# A Minibinder Meets a Crinkler Effector Domain

Let's begin with a tryptophan. It sits on a loop of our target, a Crinkler effector protein N-terminal domain-containing protein from the Peronosporaceae, and side chains from two helices of our 74-residue minibinder gather around it. Every structure we discuss, and every gain, loss or tie, is computed rather than measured.

Here is the target: MVVQAQLIMLRLECLLSTESENVRVVTVEISPNERISVLQDRLREELDAMEFQAKPDTTMILYHVQKQRLTYRQDPTTKLDVLFLDGVKASASDASSTAVLQNATQLVPWTIISWYLQDQQFTFPDAVDIVVVWKKSDEELV

And here is the starting binder: SAERRVRRRFDELLAAFEAAQREGRLNREFFAEFNEELLDFDRLLKRHGSDEQAAEYDRILERMMDRLQRAIRQ

This is the structural model for those sequences.
């Protein structure tokens, strides 16, 4: 008899923060036993495949958004994703606003994914799990 | 130098963790405070750290976070 509780793959819906009005969500399948840094690497691979170019001297920062606060749905006519924040139609820039991210959890690269996402085993596919932000370092050499 | 600043900050993080461990404070409150310092260090390391520093400190920080998480889960 095989115990089936060993490895469960998460499907994480990751919203890319852009200045564009267009909603861009990338789906990443990853083991909850991987580190956040591996999720970052997977996202970089997806972005390279999309020819997305982050600004130089920026660091990818990941935020775990409160359950189901951000959802998205593909418009069947235009085939574009439409984003909803707390049930109200929103832009991609609204989703990465201070108001949203202030209540989100910023993810530490060296931490195991499951620490942050313990209840994510049965997520809805249309809910945004992660908001991806690129941020310049504020520190100067003194 | 930038590399020396990174090393100094890392040593401070290590010392803070070890102090918390000795004092039995590896708990959710410490995790919340330590996360903020780790996020600041991640930016410093990526901007100013050498490849050698990144490889070494990533290994150590991964082990530290594993110990912290196990302590909190208990």
């Amino acid at each position: 008899m095989v115990v089936q509780a060993q490895l469960i793959m998460l499907r994480l819906e990751c919203l890319l923060s852009t200045e564009s009005e267009n909603v861009r969500v990338v789906t990443v399948e990853i083991s909850p036993n991987e580190r956040i840094s591996v999720l970052q690497d997977r996202l970089r691979e997806e972005l390279d495949a999309m020819e997305f170019q982050a600004k130089p001297d920026t660091t990818m920062i990941l935020y775990h958004v409160q359950k189901q606060r951000l959802t998205y749905r593909q418009d069947p006519t235009t085939k574009l994703d439409v984003l909803f924040l707390d049930g109200v139609k929103a832009s991609a820039s609204d989703a990465s606003s201070t108001a949203v991210l202030q209540n989100a959890t910023q993810l530490v690269p060296w931490t195991i994914i499951s620490w942050y996402l313990q209840d994510q085993q049965f997520t809805f596919p249309d809910a945004v799990d992660i908001v991806v932000v690129w941020k310049k370092s504020d520190e100067e050499l003194v | 130098s930038a590399e020396r600043r990174v090393r100094r900050r890392f040593d401070e993080l290590l010392a803070a963790f070890e102090a918390a461990q000795r004092e039995g404070r590896l708990n959710r409150e410490f995790f919340a405070e330590f996360n903020e310092e780790l996020l600041d260090f991640d930016r410093l390391l990526k901007r100013h750290g050498s490849d050698e520093q990144a490889a070494e400190y990533d290994r150590i920080l991964e082990r530290m976070m594993d110990r912290l998480q196990r302590a909190i889960r208990q």

That tryptophan is the target's Trp110. Binder helix 2 runs past it and the neighboring Val108, reaching target Ser137 and Leu141. Helix 3 meets Trp110 too, along with target Arg35 and Trp115. Each round mutates the binder and compares the result with the incumbent, the best design so far.

## Phe41→Tyr

We start on helix 2, where Phe41 just grazes target Trp110. Following Phe41→Tyr, the complex shows greatly impaired predicted binding, and the starting design stays.

No reliable pose emerges. The only addition is a hydroxyl, so perhaps this position lacks room or a hydrogen-bond partner for it.

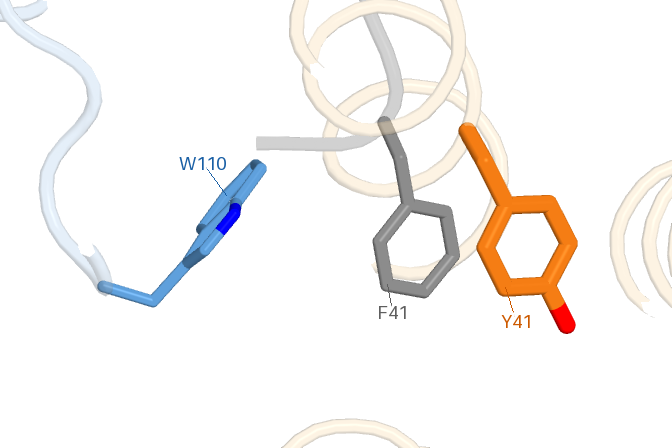
Phe41→Tyr beside target Trp110, with the old side chain in gray, the new one in orange and the target in blue. Dashes in these pictures mark polar contacts in a single prediction; the description keeps to bonds found in a majority of the models.

## Asn35→Trp/Leu39→Val/Gln69→Ser

Binder Asn35 and Leu39 rest on target Val108, with Leu39 also reaching Gln106, while helix 3's Gln69 lies against target Trp115. This trio is predicted to reduce affinity sharply, so we discard it.

Again the pose is uncertain. One side chain grows and two shrink, which could spoil the fit in several places.

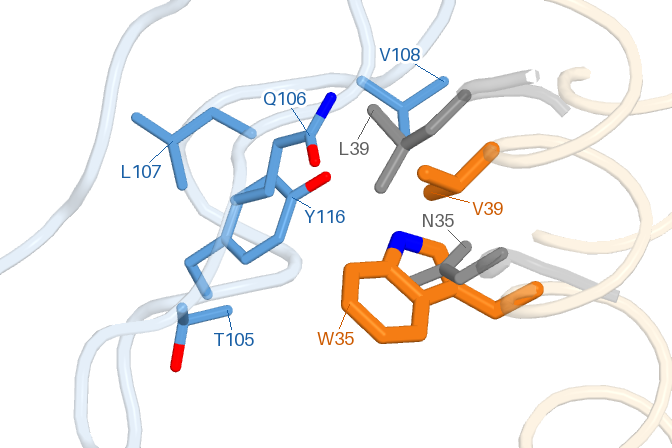
Asn35→Trp and Leu39→Val near target Gln106, Leu107, Val108 and Tyr116.

## Asp11→Glu/Glu37→Gln/Lys46→Asn

Asp11 on helix 1 and Glu37 on helix 2 have no lasting target contacts, and Lys46 only brushes target Arg44 and Thr59. In this variant, the modelled bond with the target is far weaker than in the incumbent.

The binder sits differently, and none of the new residues holds a steady contact. So small a change in their contacts hardly explains the loss.

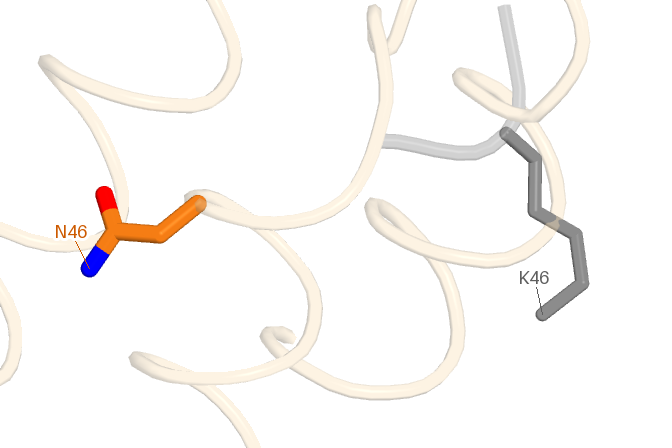
Lys46→Asn, with the old binder laid onto the new pose and no target residue close enough to draw.

## His48→Tyr

His48, on helix 2, leans on target Leu141. Following His48→Tyr, the complex shows improved predicted binding, and we have a new incumbent.

Tyrosine keeps the same partner. Its larger ring probably covers the hydrophobic leucine better.

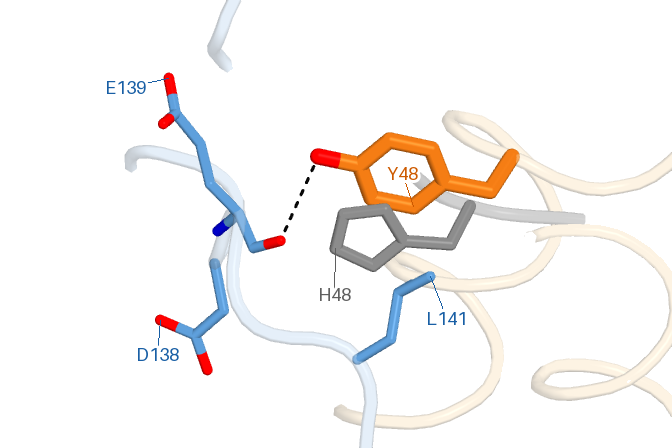
His48→Tyr with target Asp138, Glu139 and Leu141.

## Ala2→Phe/Leu45→Phe/Glu62→Gln

Ala2 on helix 1 skims target Leu141, Leu45 on helix 2 skims Trp110, and Glu62 on helix 3 lies against target Arg35 and Trp110. Together, these mutations are predicted to cut affinity steeply, and the incumbent stands.

We get no trustworthy pose. The phenylalanines may crowd their surroundings, or the missing negative charge beside Arg35 may matter.

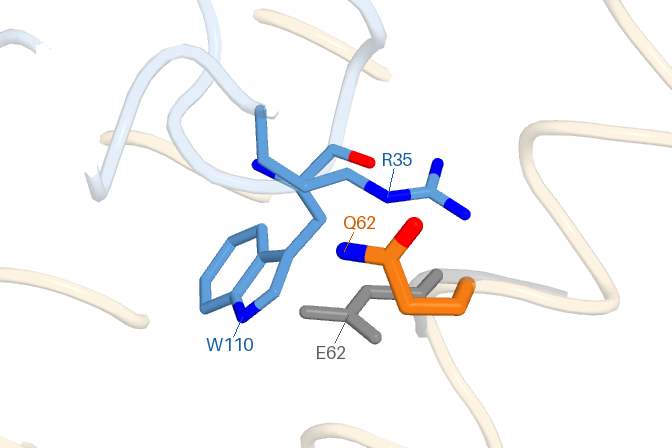
Glu62→Gln near target Arg35 and Trp110, with the variant laid onto the earlier design's pose.

## Asp58→Ser

Asp58, on helix 3, both touches target Trp110 and hydrogen-bonds to it. In the serine variant, the computed bond with the target is about as strong as in the incumbent, so we keep aspartate.

Serine retains the hydrogen bond but loses the packing, and binder Arg43 stops resting on target Lys135. The tie suggests that a hydrogen-bonding group suffices at 58, even without a charge.

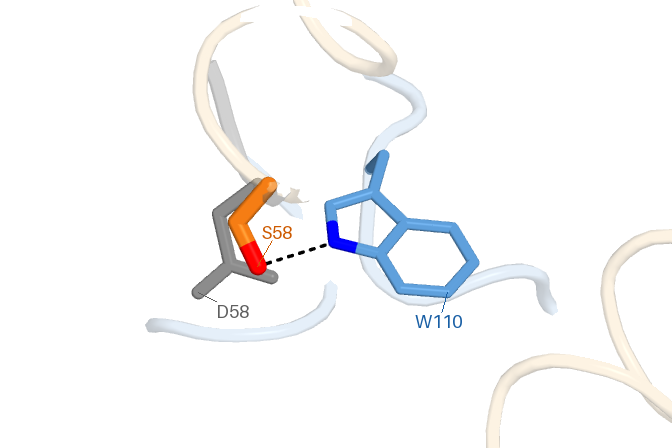
Asp58→Ser beside target Trp110.

## Lys46→Asn/Glu62→Asp/Gln69→Leu

Lys46 lightly touches target Arg44, Glu62 meets target Arg35 and Trp110, and Gln69 meets Trp115. Following these mutations, the complex shows severely impaired predicted binding, and we set the variant aside.

Without a dependable pose, we have no contacts to explain the result and cannot blame any one mutation.

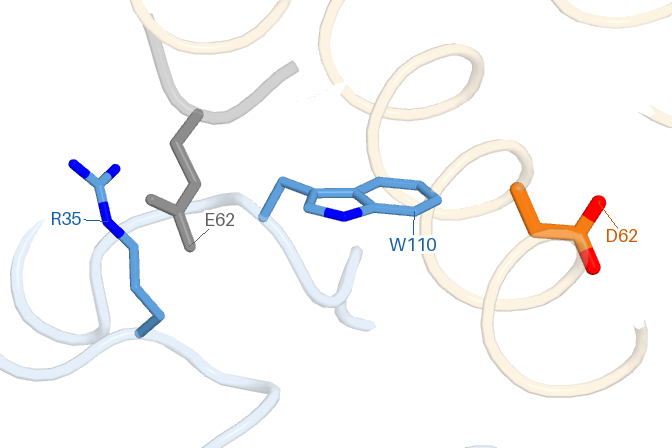
Glu62→Asp near target Arg35 and Trp110, with the variant laid onto the earlier design's pose.

## Leu44→Gln

Binder Leu44, on helix 2, nestles against target Leu141. Leu44→Gln is predicted to reduce affinity, so leucine stays.

Glutamine still reaches Leu141, but a polar amide is probably a poorer companion for it than another hydrocarbon. Notice that keeping a contact need not preserve its value.

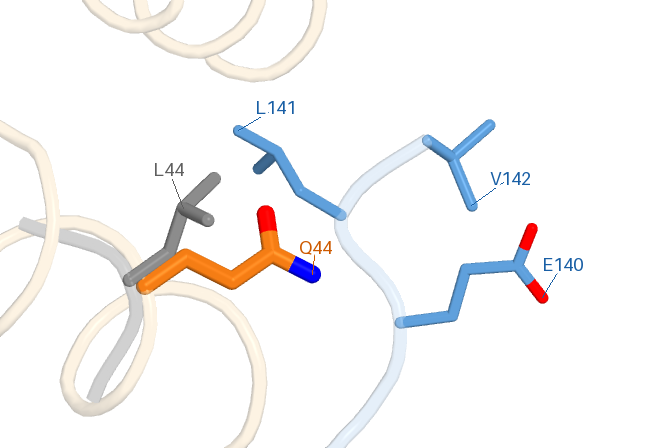
Leu44→Gln with target Glu140, Leu141 and Val142.

## Phe31→Met/Tyr48→Ile/Met65→Phe

Each of these covers a hydrophobic target residue: helix 2's Phe31 is on Trp115, Tyr48 on Leu141, and helix 3's Met65 on Trp110. In this variant, the modelled bond is much weaker than in the incumbent, which we retain.

The pose shifts. Met31 keeps Trp115, but Ile48 lets go of Leu141, and Phe65 lies on target Thr111 and Ile112 instead of Trp110. Binder Leu38 also loses Val108. Shape seems to matter as well as hydrophobicity.

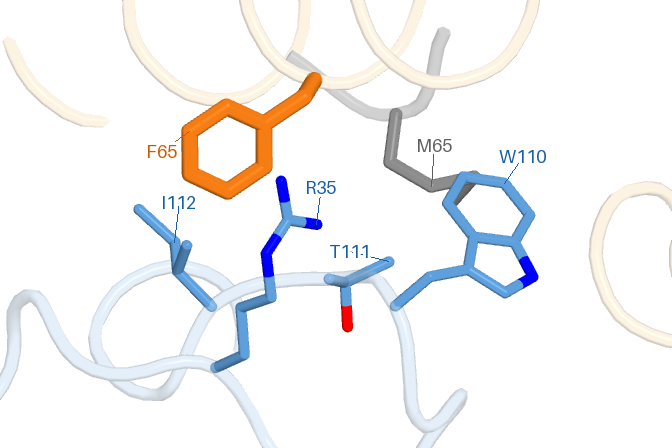
Met65→Phe among target Arg35, Trp110, Thr111 and Ile112.

## Arg47→Asp/Asp66→Glu/Arg73→Glu

On helix 2, Arg47 touches target Asp57 and Ser137 and forms a salt bridge with Glu139. On helix 3, Asp66 pairs with target Arg35, and Arg73 hydrogen-bonds to target Gln118. Following these mutations, the complex shows heavily impaired predicted binding, and none is kept.

Glu66 preserves its salt bridge, but Asp47 keeps only Ser137 and Glu73 has no steady partner. Putting an acid beside the target's acidic 138–140 stretch is a plausible cost.

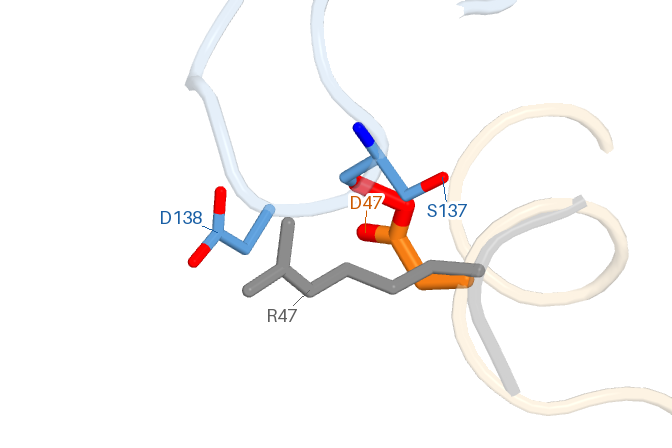
Arg47→Asp near target Ser137 and Asp138, with the old binder laid onto the new pose.

## Tyr48→Met/Glu62→Gln/Gln69→Arg

Tyr48 sits on target Leu141, Glu62 on Arg35 and Trp110, and Gln69 on Trp115. This combination is predicted to lower affinity drastically, and the incumbent holds.

No pose is convincing. Losing the ring at 48, neutralizing 62 and charging 69 could each contribute.

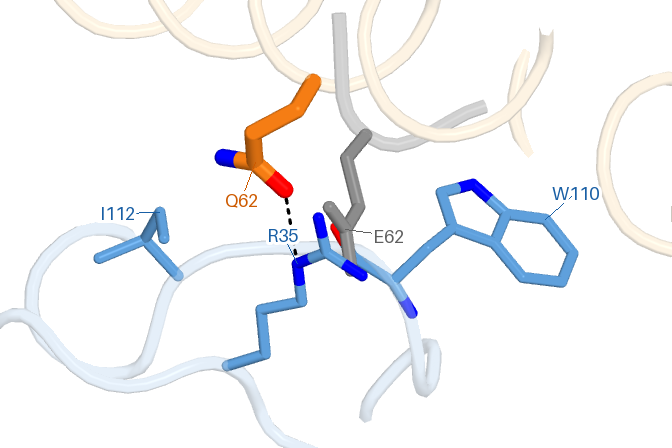
Glu62→Gln with target Arg35, Trp110 and Ile112.

## Asn35→Ala/Arg43→Leu/Glu62→Asp

Binder Asn35 touches target Val108, and Glu62 touches target Arg35 and Trp110. Arg43, on helix 2, lies on target Thr59 and Lys135, bringing positive charges together. In this variant, the predicted bond is stronger than in the incumbent, and all three mutations go forward.

Leu43 keeps both partners without the repulsion. Asp62 gives up Trp110 but forms a salt bridge with target Arg35, and Ala35 only grazes Val108. Better charge matching is the likely reason, though we cannot divide the credit.

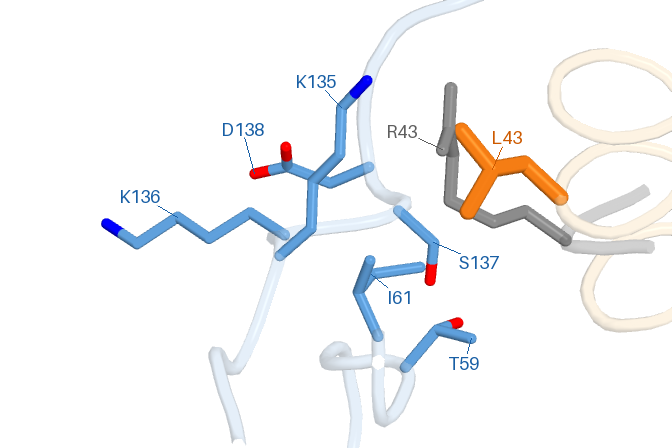
Arg43→Leu among target Thr59, Ile61, Lys135 and Ser137.

## Lys46→Asn/Gln69→Leu

Lys46 now sits near the like-charged target Arg44, and Gln69 still rests on Trp115. Following this pair, the complex shows improved predicted binding, and it becomes the incumbent.

Asn46 removes the charge conflict, settles on target Thr59, and hydrogen-bonds to it and to the backbone of Thr58. Leu69 offers a nonpolar surface to target Thr111 and Trp115. Either could help.

Recall that both mutations fared badly in round seven, alongside Glu62→Asp. The only difference now is Ala35 and Leu43, so the background evidently matters.

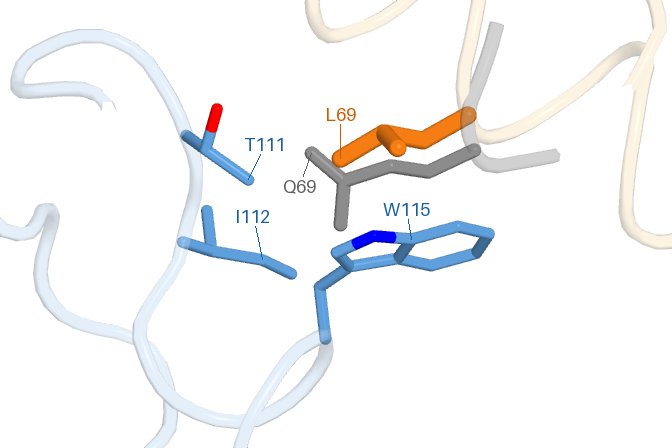
Gln69→Leu with target Thr111, Ile112 and Trp115.

## Ala35→Gln/Asp62→Arg

Binder Ala35 is in faint contact with target Val108, and Asp62 holds its salt bridge to target Arg35. The pair is predicted to reduce affinity, so we leave it behind.

Gln35 merely brushes target Val108 and Tyr116, while Arg62 presses its positive charge against the target's arginine. Trading attraction for repulsion is the likelier cause.

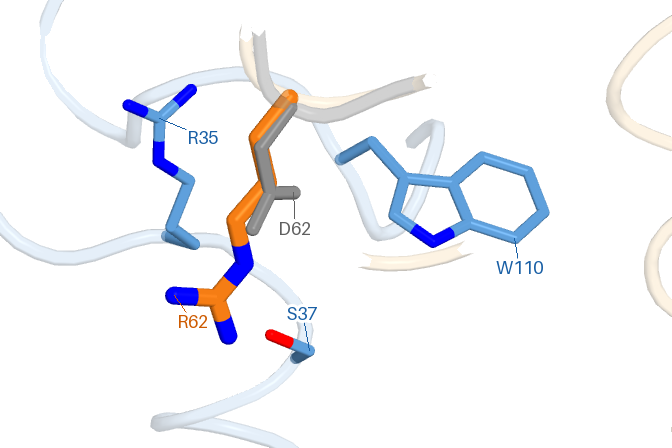
Asp62→Arg with target Arg35, Ser37 and Trp110.

## Leu39→His/Asp66→Tyr

Leu39 covers target Gln106 and Val108, and Asp66 pairs with target Arg35. In this variant, the computed bond is far weaker than in the incumbent, which stays.

The pose is unresolved. Histidine may fit the leucine's niche poorly, and tyrosine cannot replace the salt bridge.

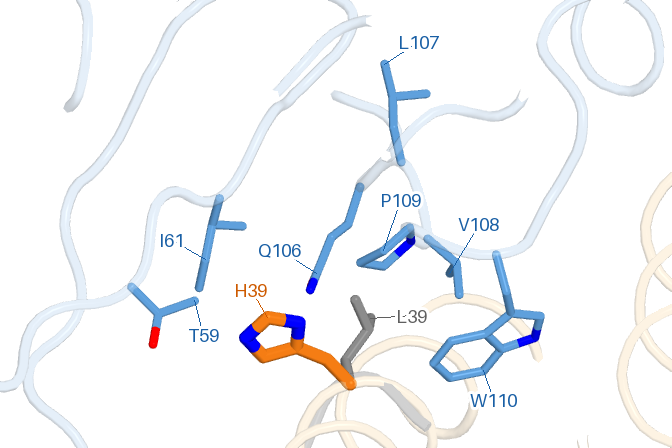
Leu39→His near target Thr59, Gln106, Val108 and Pro109.

## Asp42→Arg/Leu43→Glu/Ala55→Arg

Helix 2's Asp42 lies on target Pro109 and Trp110. Leu43 touches target Thr59 and Lys135, with its backbone hydrogen-bonded to Ser137, while helix 3's Ala55 has no steady contact. Following these mutations, the complex shows greatly impaired predicted binding, and we drop them.

No placement is credible. A long arginine may crowd the Trp110 loop, and glutamate sacrifices the nonpolar surface at 43.

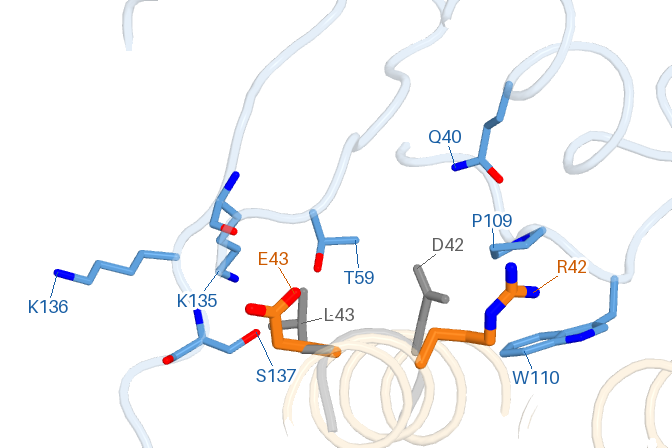
Asp42→Arg and Leu43→Glu near target Thr59, Pro109, Trp110 and Lys135, with the variant laid onto the earlier design's pose.

## Tyr48→Glu/Leu69→Arg/Arg73→Leu

Tyr48 covers target Leu141 and now also hydrogen-bonds to the backbone of Glu139. Leu69 meets target Thr111 and Trp115, and Arg73 also lies on Trp115. These mutations are predicted to reduce affinity greatly, and the incumbent remains.

Leu73 and Arg69 both keep Trp115, and Arg69 touches target Ile112 and hydrogen-bonds to Thr111. Glu48, however, has no steady contact, making it the main suspect beside this acidic loop.

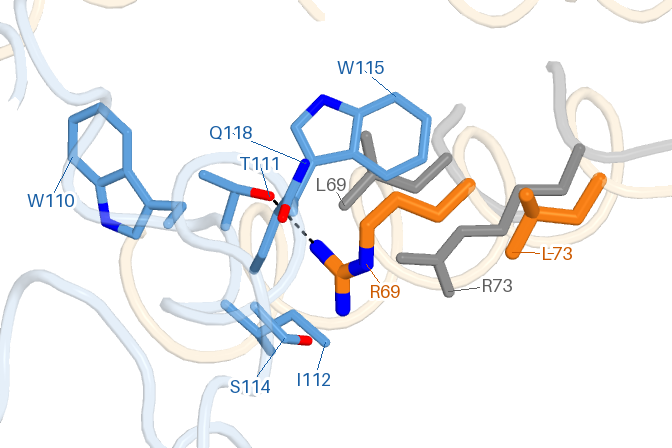
Leu69→Arg and Arg73→Leu with target Thr111, Ile112, Trp115 and Gln118.

## Leu43→Glu/Asp66→Phe/Ile72→Val

Leu43 rests on target Thr59 and Lys135, Asp66 pairs with Arg35, and helix 3's Ile72 touches Trp115. In this variant, the modelled bond is much weaker than in the incumbent, so nothing changes.

We have no firm pose. Glutamate might seem a natural partner for Lys135, but any benefit could be outweighed by the lost salt bridge at 66 and reduced hydrophobic cover at 43 and 72.

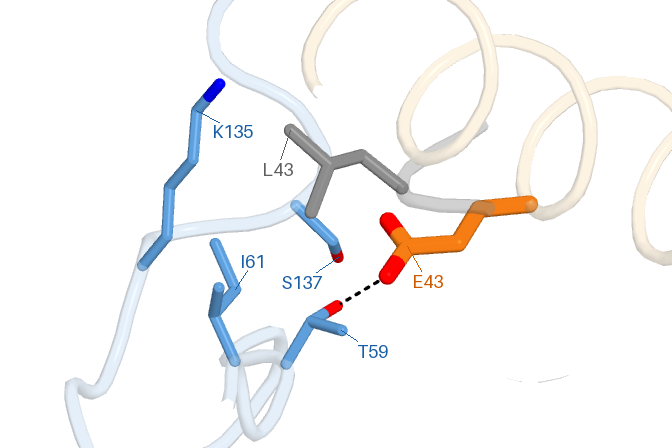
Leu43→Glu among target Thr59, Ile61, Lys135 and Ser137.

## The resulting design

Our best design comes from round thirteen and carries Asn35→Ala/Arg43→Leu/Lys46→Asn/His48→Tyr/Glu62→Asp/Gln69→Leu. It is predicted to bind far better than the start, with a confidently modelled interface.

Here is its sequence: SAERRVRRRFDELLAAFEAAQREGRLNREFFAEFAEELLDFDLLLNRYGSDEQAAEYDRILDRMMDRLLRAIRQ

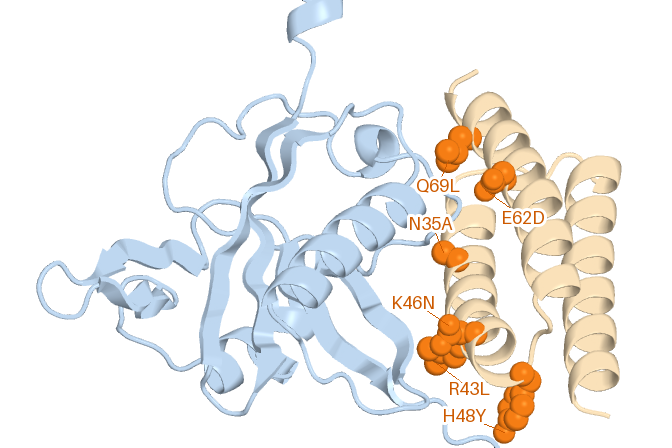
The whole final complex, with the target in pale blue, the binder in pale orange and side chains that differ from the start as orange spheres.

## What this target wants

The predictions favor well-fitted cover for the target's two tryptophans. Binder Leu38, Asp42, Leu61 and Met65 surround Trp110, with a hydrogen bond from aspartate or serine at 58, and Leu39 covers nearby Val108. Binder Phe31, Leu69 and Ile72 give Trp115 a nonpolar surface, flanked by Arg28 and Arg73.

Around that core, they favor acids at binder 62 and 66 facing target Arg35, leucine at 43 against Thr59 and Lys135, and a neutral hydrogen-bonding residue at 46. Toward the target's acidic end, they favor arginine at 47, tyrosine at 48 and leucine at 44.

They argue against tyrosine at 41 and glutamine at 44, each tested alone. More tentatively, since these changes came in groups, avoid positive charges at 43, 46 and 62, acids at 47 and 48, and losing the acid at 66. And judge each mutation in context, because one that fares poorly in one background may be favored in another.